# Redesigning a minibinder for biotin synthase

The target is biotin synthase from *Aristophania vespae*, possibly a single domain of it.

Target sequence: MTRPLLYFAHGWSYDQSFWQPVIKNLAEFSCHYEEAGYFGASPSCKLPQSPYIAIGHSAGVMNLLKRDLSRCVGLISFNGFARFSSDISYPEGITARVLERMMTKLSQNPEDVISSFRRLCGEDPPALPAHFNQERLIAGLQHLIDEDARLSLLGWDKLLVNIVGSTDPLLPSQKGLQHPCSLQEIWQGGHLLPQTHSTRAARLIRDIANDL

Starting binder: NRLFRELEREYREYRDRGDTRDFIRYYRRLRRRLDRDNDSDNERLRRILRAMALAILFGEDDDFDDFLRRFR

Predicted structure:
Amino acid sequence: MTRPLLYFAHGWSYDQSFWQPVIKNLAEFSCHYEEAGYFGASPSCKLPQSPYIAIGHSAGVMNLLKRDLSRCVGLISFNGFARFSSDISYPEGITARVLERMMTKLSQNPEDVISSFRRLCGEDPPALPAHFNQERLIAGLQHLIDEDARLSLLGWDKLLVNIVGSTDPLLPSQKGLQHPCSLQEIWQGGHLLPQTHSTRAARLIRDIANDL
Amino acid sequence: NRLFRELEREYREYRDRGDTRDFIRYYRRLRRRLDRDNDSDNERLRRILRAMALAILFGEDDDFDDFLRRFR
């Protein structure tokens, strides 16, 4: 059996470098990365044409769920969600008003917004990049307002592994993604599990890839 | 109830001092405490605290005051 490719999708306020601590332990794999371009890098979202496992963090999971994943053989979620903003069908979300205010503050002072957000996630002190693409960061927040991948999640019929941080301050509950066929683990940690538990995350990814 | 009064006090101290780092530290500590207790009441409070923290850091004072009215 040919080893699947790995496709990594970072969340808002981060970039493909988010995965560096994890991929250090995955040298036997062909690793591919989504890049949103929040900090000056050229954006990239080209999915592999060969079978792959998708690995998402935070909003990256929601974004993956909305893609054409016909070649994907499994989805691994770290701190992921299928919807972020609140409405009548999802009252536990964050109101669009707060997210719109973040967009306004980004226009005025992107360094402060990103610093506060990364500290909230658990990166303290934050290692901020030198360049901020305000337009893409704002578009990312608009996406957090607009997107809803819960129907895509419900229809997911392949392997789904859901890793939840027990003390994740950014998510509304410890339940993470809810799917009847998902394999769920709760790790003792916060919102940045692929960084704080990078060796364990790499081992999980390897084990899943070897079992496929 | 006691947790609610504590939250209100910390919000007022943040308003008085304006130091987001102290509030973020307090919020993360509080979430860690609530997340250790696997109680359904704590699950509702975790959701509320998340909404409050984001409203304080990125919203406006009216967002937080509206939250307090709904919580009570």
């Amino acid at each position: 059996m040919t080893r699947p490719l790995l496709y990594f999708a970072h969340g808002w306020s981060y970039d493909q470098s988010f995965w560096q601590p994890v991929i250090k332990n995955l040298a036997e794999f062909s690793c591919h990365y989504e890049e949103a371009g929040y900090f000056g890098a050229s954006p990239s979202c080209k999915l592999p044409q060969s079978p792959y496992i998708a690995i998402g963090h935070s909003a990256g999971v929601m974004n993956l769920l909305k893609r054409d994943l016909s070649r994907c053989v499994g989805l691994i979620s770290f701190n992921g969600f299928a919807r972020f903003s609140s409405d009548i069908s999802y009252p536990e979300g964050i109101t669009a008003r707060v997210l719109e205010r973040m967009m306004t503050k980004l226009s005025q002072n992107p360094e402060d917004v990103i610093s506060s957000f990364r500290r909230l996630c658990g990166e303290d002190p934050p290692a901020l990049p030198a360049h901020f693409n305000q337009e893409r960061l704002i578009a990312g927040l608009q996406h957090l307002i607009d997107e809803d991948a819960r129907l895509s999640l419900l229809g997911w019929d392949k392997l789904l592994v859901n890793i939840v941080g027990s003390t994740d301050p950014l998510l509304p509950s410890q339940k993470g993604l809810q799917h009847p066929c998902s394999l769920q683990e709760i790790w003792q940690g916060g919102h940045l599990l692929p960084q704080t538990h990078s060796t364990r995350a790499a081992r999980l990814i390897r084990d899943i890839a070897n079992d496929l | 109830n006691r947790l609610f009064r504590e939250l209100e006090r910390e919000y007022r101290e943040y308003r008085d001092r304006g130091d987001t780092r102290d509030f973020i530290r307090y919020y993360r500590r509080l979430r860690r405490r609530l997340d250790r207790d696997n109680d359904s009441d704590n699950e509702r409070l975790r959701r509320i605290l998340r909404a409050m923290a984001l409203a304080i850091l990125f919203g406006e004072d009216d967002d937080f005051d509206d939250f307090l009215r709904r919580f009570r």

All structures and outcomes here were computed, so "better" and "worse" describe predictions and not measured affinities.

## Candidate 1: positions 31, 35 and 45

The first candidate changed R to V at position 31 and D to A at position 35, both in the binder's helix 2, and L to F at position 45 in helix 3. The starting binder had no reliable placement on the target, so the old residues had no contacts to assign.

Predicted affinity was far higher, and this became the best design so far. V31 and A35 both rested against the target's T167, while F45 made no consistent contact. Small, uncharged side chains may have let helix 2 approach that target loop, though the three replacements were not tested separately.

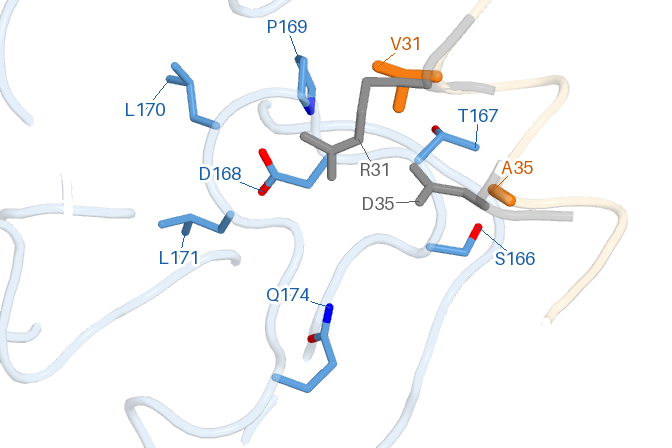
R to V at 31 and D to A at 35 near the target's T167, with old side chains in gray, new ones in orange and target residues in blue. Only one of the repeated predictions is pictured each time, with dashes for its possible hydrogen bonds; a bond that most other predictions lack is treated as absent in the text.

## Candidate 2: positions 24, 25 and 46

Next came I to Y at position 24, R to Q at 25 and R to Q at 46. I24 had packed against the target's S116 and R119, and R25 had formed a salt bridge with its D124. R46 had hydrogen-bonded to the target backbone at S166 and D168 and leaned on P172.

The candidate scored far below the best design so far and could not be placed with confidence. Glutamine lacks arginine's charge and reach, and tyrosine may have crowded position 24. Any of these could have been responsible.

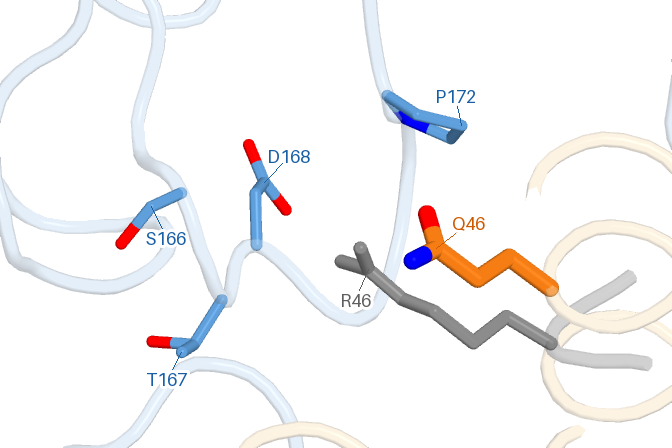
R to Q at 46, with the target's S166, T167, D168 and P172.

## Candidate 3: position 28

A single replacement in helix 2 changed R to H at position 28. The arginine had lain against the target's G122.

Computed binding went up, and H28 was carried forward. The histidine hydrogen-bonded to the backbone of the target's L120 and packed against both L120 and P169. Its compact ring probably suited a spot that offered a polar backbone group beside nonpolar side chains.

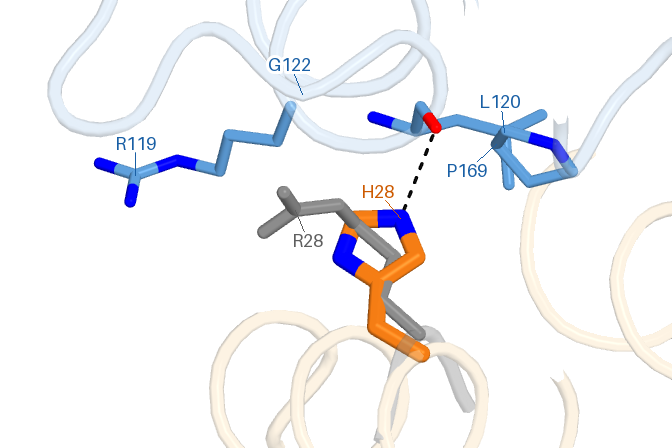
R to H at 28, with the target's R119, L120, G122 and P169.

## Candidate 4: positions 21, 43 and 54

This candidate combined R to S at position 21, E to A at 43 and L to M at 54. R21 had pressed against the target's R119 despite their like charges. E43, in helix 3, had touched and hydrogen-bonded to the target's S173, and L54 had packed against its I94 and V98.

The predicted effect was negative. S21 only grazed R119, A43 lost S173, and M54 kept I94 but not V98. The binder's V31 gained contact with the target's P169, and the backbone of its G59 bonded to the target's K105, but these gains apparently did not offset the losses.

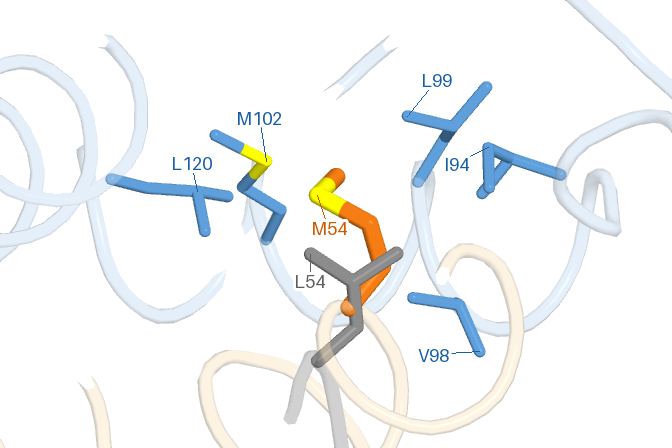
L to M at 54, with target residues including I94 and V98.

## Candidate 5: position 28

Here the replacement was H to N at position 28, where histidine had bonded to the target's L120 backbone and packed against L120 and P169.

Predicted affinity was much lower. N28 merely brushed the target's R119, L120 and P169. Asparagine can form hydrogen bonds, but without a ring it may have been unable to fill the space and reach the backbone.

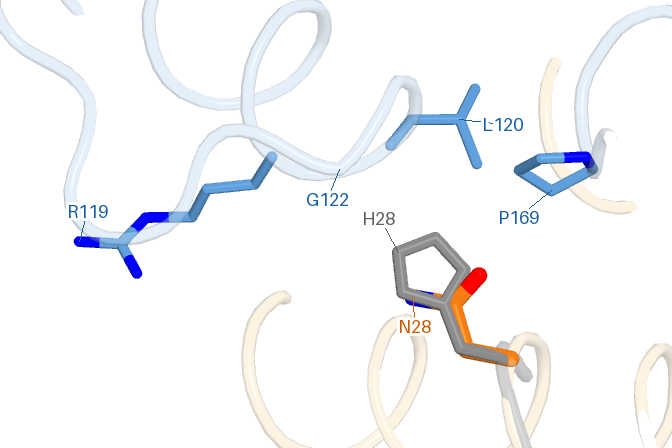
H to N at 28, with the target's R119, L120, G122 and P169.

## Candidate 6: position 62

In helix 4, the replacement was D to P at position 62. The aspartate had formed a salt bridge with the target's R97.

The change was predicted to be roughly neutral and was not kept. P62 had no lasting target contact, and the binder's D63 also lost its bridge to R97, but its E60 formed one. Neighboring acidic residues seemed able to cover for one another.

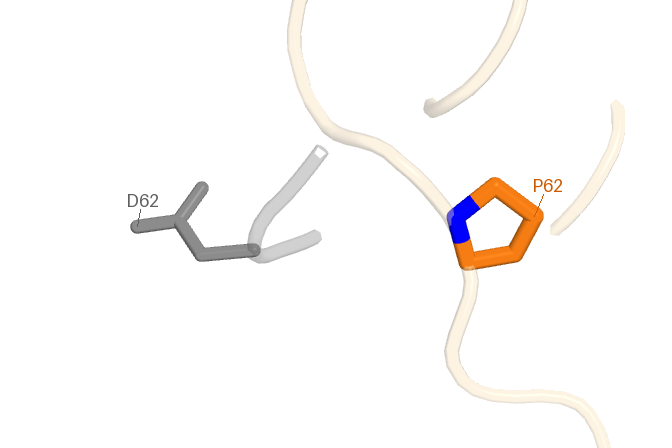
D to P at 62, with the old binder laid onto the new pose and no target residue close enough to be drawn.

## Candidate 7: positions 20, 43 and 57

The replacements were T to R at position 20, E to N at 43 and L to Y at 57. T20 had only skimmed the target's S116, E43 had bonded to its S173, and L57 had packed against its L120.

Computed binding went down sharply, and no dependable pose emerged. A larger, more polar tyrosine may have fitted poorly against L120, but the added positive charge at 20 and the shorter side chain at 43 were also suspects.

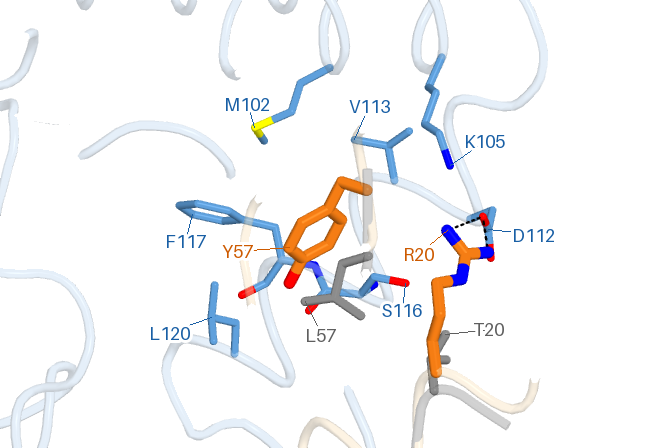
L to Y at 57 and T to R at 20, with target residues including S116 and L120.

## Candidate 8: positions 21, 38 and 46

This set was R to E at position 21, N to H at 38 and R to Q at 46. R21 had sat against the target's R119, and N38, in a binder loop, had just reached its Q174. R46 had bonded to the target backbone at S166 and D168 and touched P172.

Together they were predicted to be strongly deleterious. E21 did form a salt bridge with R119, but neither H38 nor Q46 held a target contact. Helix 2 gained contacts around the target's S116 and R119, while the binder's E43 and L54 lost packing on the target's S173 and V98. Losing R46's backbone bonds plausibly outweighed the new charge pair.

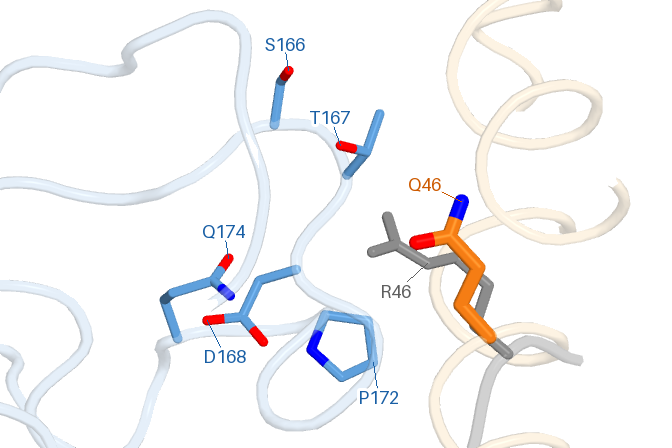
R to Q at 46, with target residues including S166, D168 and P172.

## Candidate 9: positions 43 and 62

Two acidic residues changed: E to I at position 43 and D to E at 62. They had held, respectively, a hydrogen bond to the target's S173 and a salt bridge to its R97.

This pair scored below the best design so far. I43 still touched S173, but its hydrocarbon side chain could not hydrogen-bond, and E62 found no regular partner. Since removing the bridge at 62 had been tolerated in candidate 6, position 43 was the likelier cause.

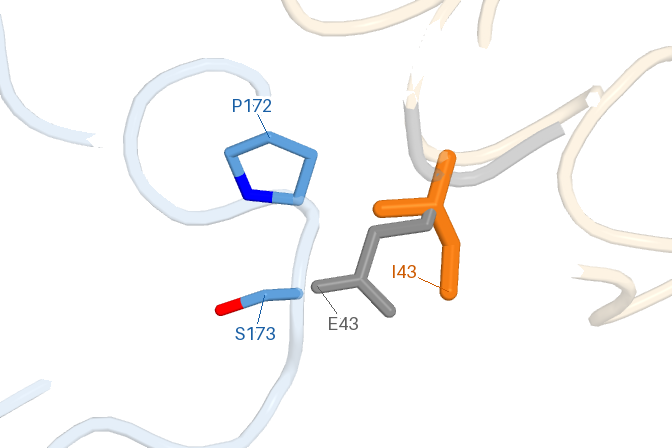
E to I at 43, with the target's P172 and S173.

## Candidate 10: positions 25, 31 and 35

Helix 2 received R to Y at position 25, V to L at 31 and A to L at 35. R25 had bridged to the target's D124 while lying near its positively charged R119. V31 and A35 had packed against the target's T167.

Predicted affinity was far lower, and the binder's placement became uncertain. The leucines may have been too bulky beside T167, although the removal of R25's charge could also explain the result.

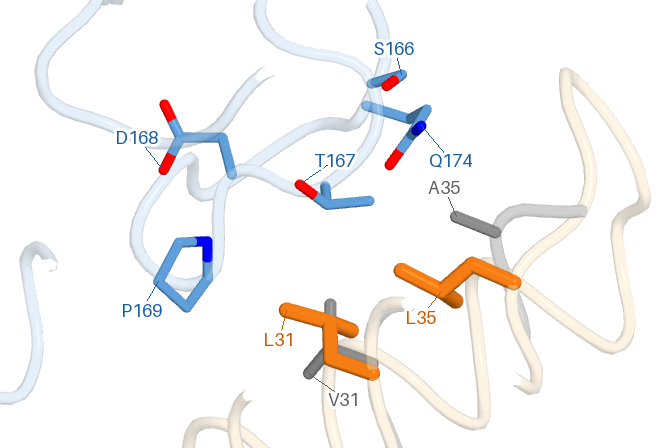
V to L at 31 and A to L at 35, with the target loop around T167.

## Candidate 11: position 28

The replacement was H to F at position 28, exchanging the ring that had packed between the target's L120 and P169 and bonded to the L120 backbone.

The predicted effect was strongly negative. F28 packed against the target's L120, G122 and P169 but could not make the hydrogen bond. The binder's Y27 also lost its bond to the P169 backbone. A ring alone was apparently not enough, and this larger one may have displaced its neighbor.

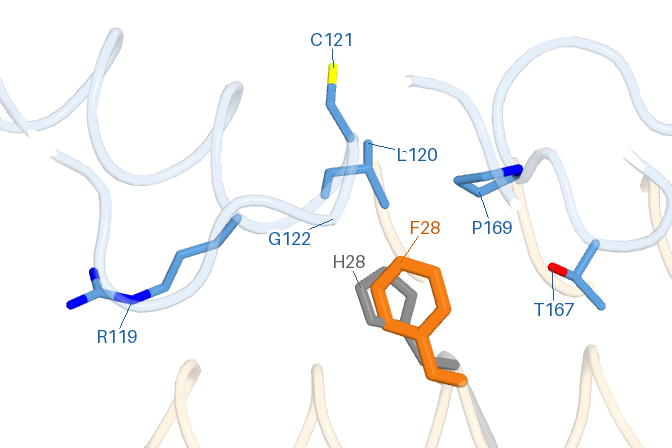
H to F at 28, with target residues including L120, G122 and P169.

## Candidate 12: positions 38 and 51

This candidate paired N to P at loop position 38 with A to D at position 51 in helix 3. N38 had lightly touched the target's Q174, and A51 had made no consistent contact.

It scored above the best design so far and took its place. P38 stayed off the target and D51 only grazed the target's I94. The binder's L54 even lost the target's V98, and its E60 lost a bridge to the target's R101. The contacts did not explain the gain, though proline may have stiffened the loop.

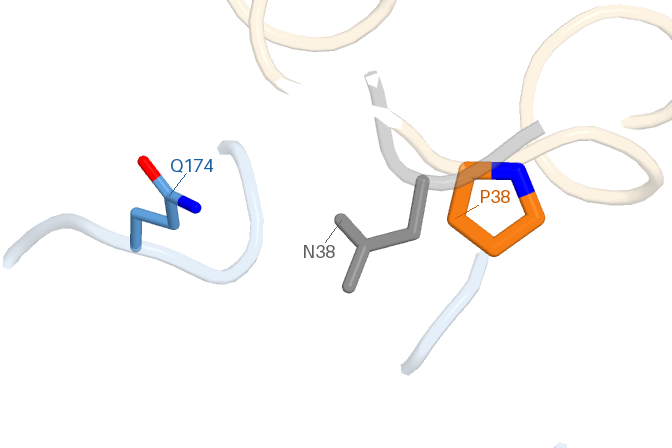
N to P at 38, with the target's Q174.

## Candidate 13: position 28

The next replacement was H to A at position 28. Histidine had still been bonding to the target's L120 backbone and packing against L120 and P169.

Computed binding went down steeply. A28 lost steady contact with the target, although the binder's L54 regained the target's V98. Among arginine, asparagine, phenylalanine, alanine and histidine, only histidine had supplied both packing and the backbone bond, which probably explained its advantage.

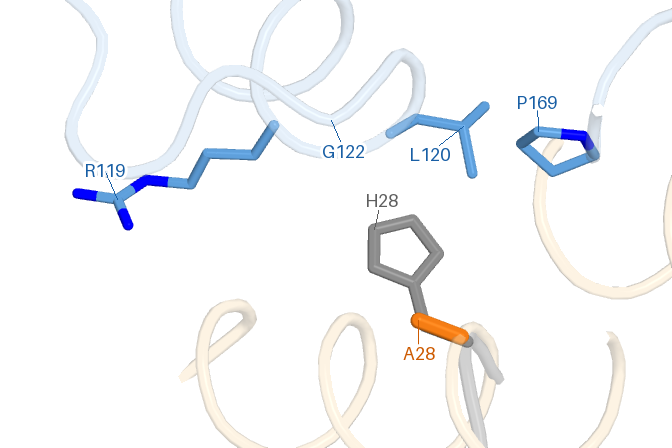
H to A at 28, with the target's R119, L120, G122 and P169.

## Candidate 14: positions 46, 47 and 63

The changes were R to K at positions 46 and 47 and D to Y at 63. R46 had bonded to the target backbone at S166 and D168, and R47 had packed against the target's E92 and P172. D63 had bridged to the target's R97 and R101.

The combination was predicted to be deleterious. K46 touched P172 without the backbone bonds, while K47 touched E92 and bonded to the target's P91 backbone. Y63 bonded to the target's T95 and packed against R97 and V98, but its salt bridges were gone, as was one from the binder's D66 to R97. Both the lost charge pairs and lysine's inability to mimic arginine's branched bonding group may have mattered.

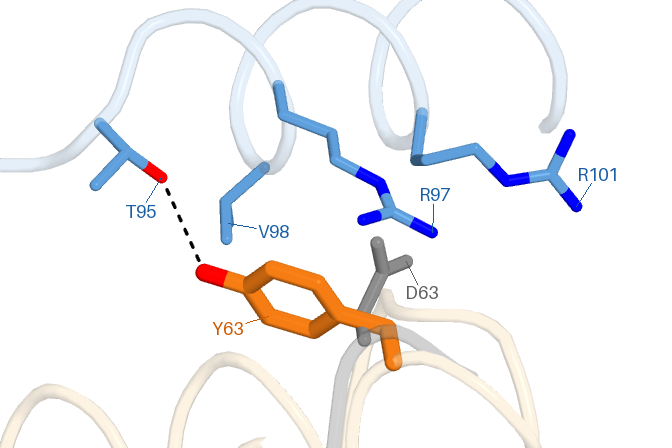
D to Y at 63, with the target's T95, R97, V98 and R101.

## Candidate 15: position 50

In helix 3, the replacement was R to H at position 50. The arginine had bonded to the target backbone at E92 and L170 and packed against I94 and L170.

The candidate scored far below the best design so far. H50 bonded to the target's P169 backbone and touched P169, L170 and P172, but no longer reached E92 or I94. Despite some gains elsewhere, the binder's Y27, R32 and F58 lost interactions with the target's P169, T167 and V113, respectively. Arginine's length probably let it span two target loops that histidine could not.

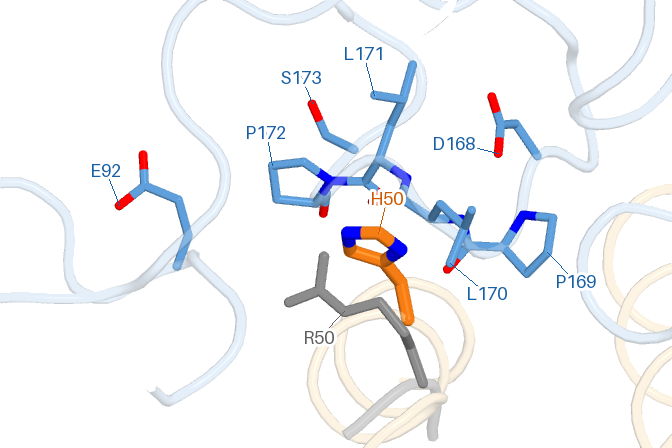
R to H at 50, with target residues including E92, P169 and L170.

## Candidate 16: positions 26, 55 and 62

This candidate made Y to F at position 26, A to V at 55 and D to E at 62. Y26 and A55 had lacked steady target contacts, while D62 had by now paired with the target's R101.

Predicted affinity was higher, and all three were kept. F26 stayed off the target, V55 brushed the target's V98, and E62 retained the R101 bridge, while the binder's D66 lost its bridge to the target's R97. These contacts offered no clear explanation. E62 had also appeared in the lower-scoring candidate 9, so it could not be credited alone.

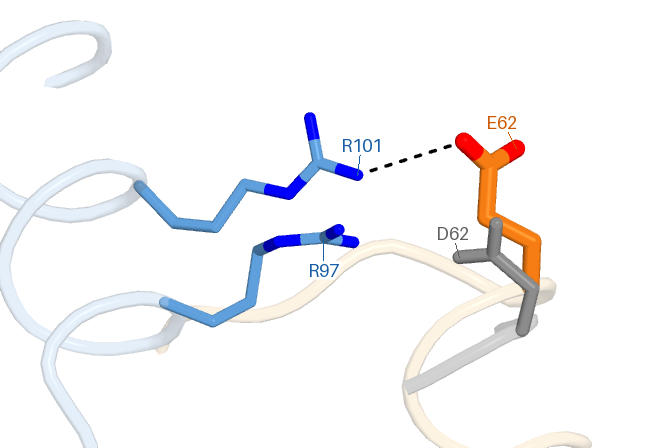
D to E at 62, with the target's R97 and R101.

## The resulting design

Candidate 16 was the best overall, carrying the replacements from candidates 1, 3, 12 and 16. It scored far above the starting binder and had a confidently predicted interface.

Final binder: NRLFRELEREYREYRDRGDTRDFIRFYHRLVRRLARDPDSDNERFRRILRDMALVILFGEDEDFDDFLRRFR

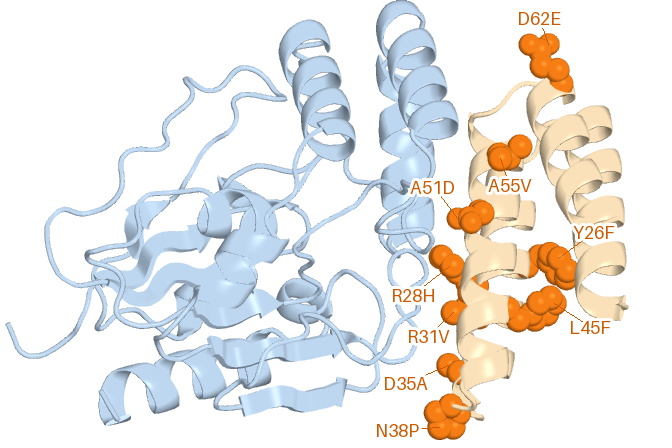
The final complex, with the target in pale blue, the binder in pale orange and side chains that differ from the start as orange spheres.

## What this target wants

The predictions favor side chains that pack against the target while hydrogen-bonding to its exposed backbone. The clearest cases, each tested alone, were the binder's H28, at the target's L120 and P169, and its R50, spanning the target's E92 and L170. With less isolated evidence, they favor arginine at 46 for the target's S166 and D168 backbone and glutamate at 43 for its S173. The binder's Y27, never replaced, bonded to the target's P169 backbone.

Nonpolar packing filled out the modelled interface. Small residues at 31 and 35 sat against the target's T167, the binder's I24 and L57 met the target's L120, and its L54 covered the target's I94 and V98. The binder's F58, also untested, lay against the target's M102, V113, S116 and F117.

For charge, the predictions favor arginine at 25 opposite the target's D124 and an acidic patch around 60 to 63 facing its R97 and R101, although the acid at 62 was dispensable when tested.

The changes to avoid are replacing H28, shortening R50 and, more tentatively, removing R46's backbone bonds or adding bulk at 24, 31, 35 or 57. A new salt bridge or extra packing did not guarantee higher predicted affinity when backbone hydrogen bonds were lost along the way.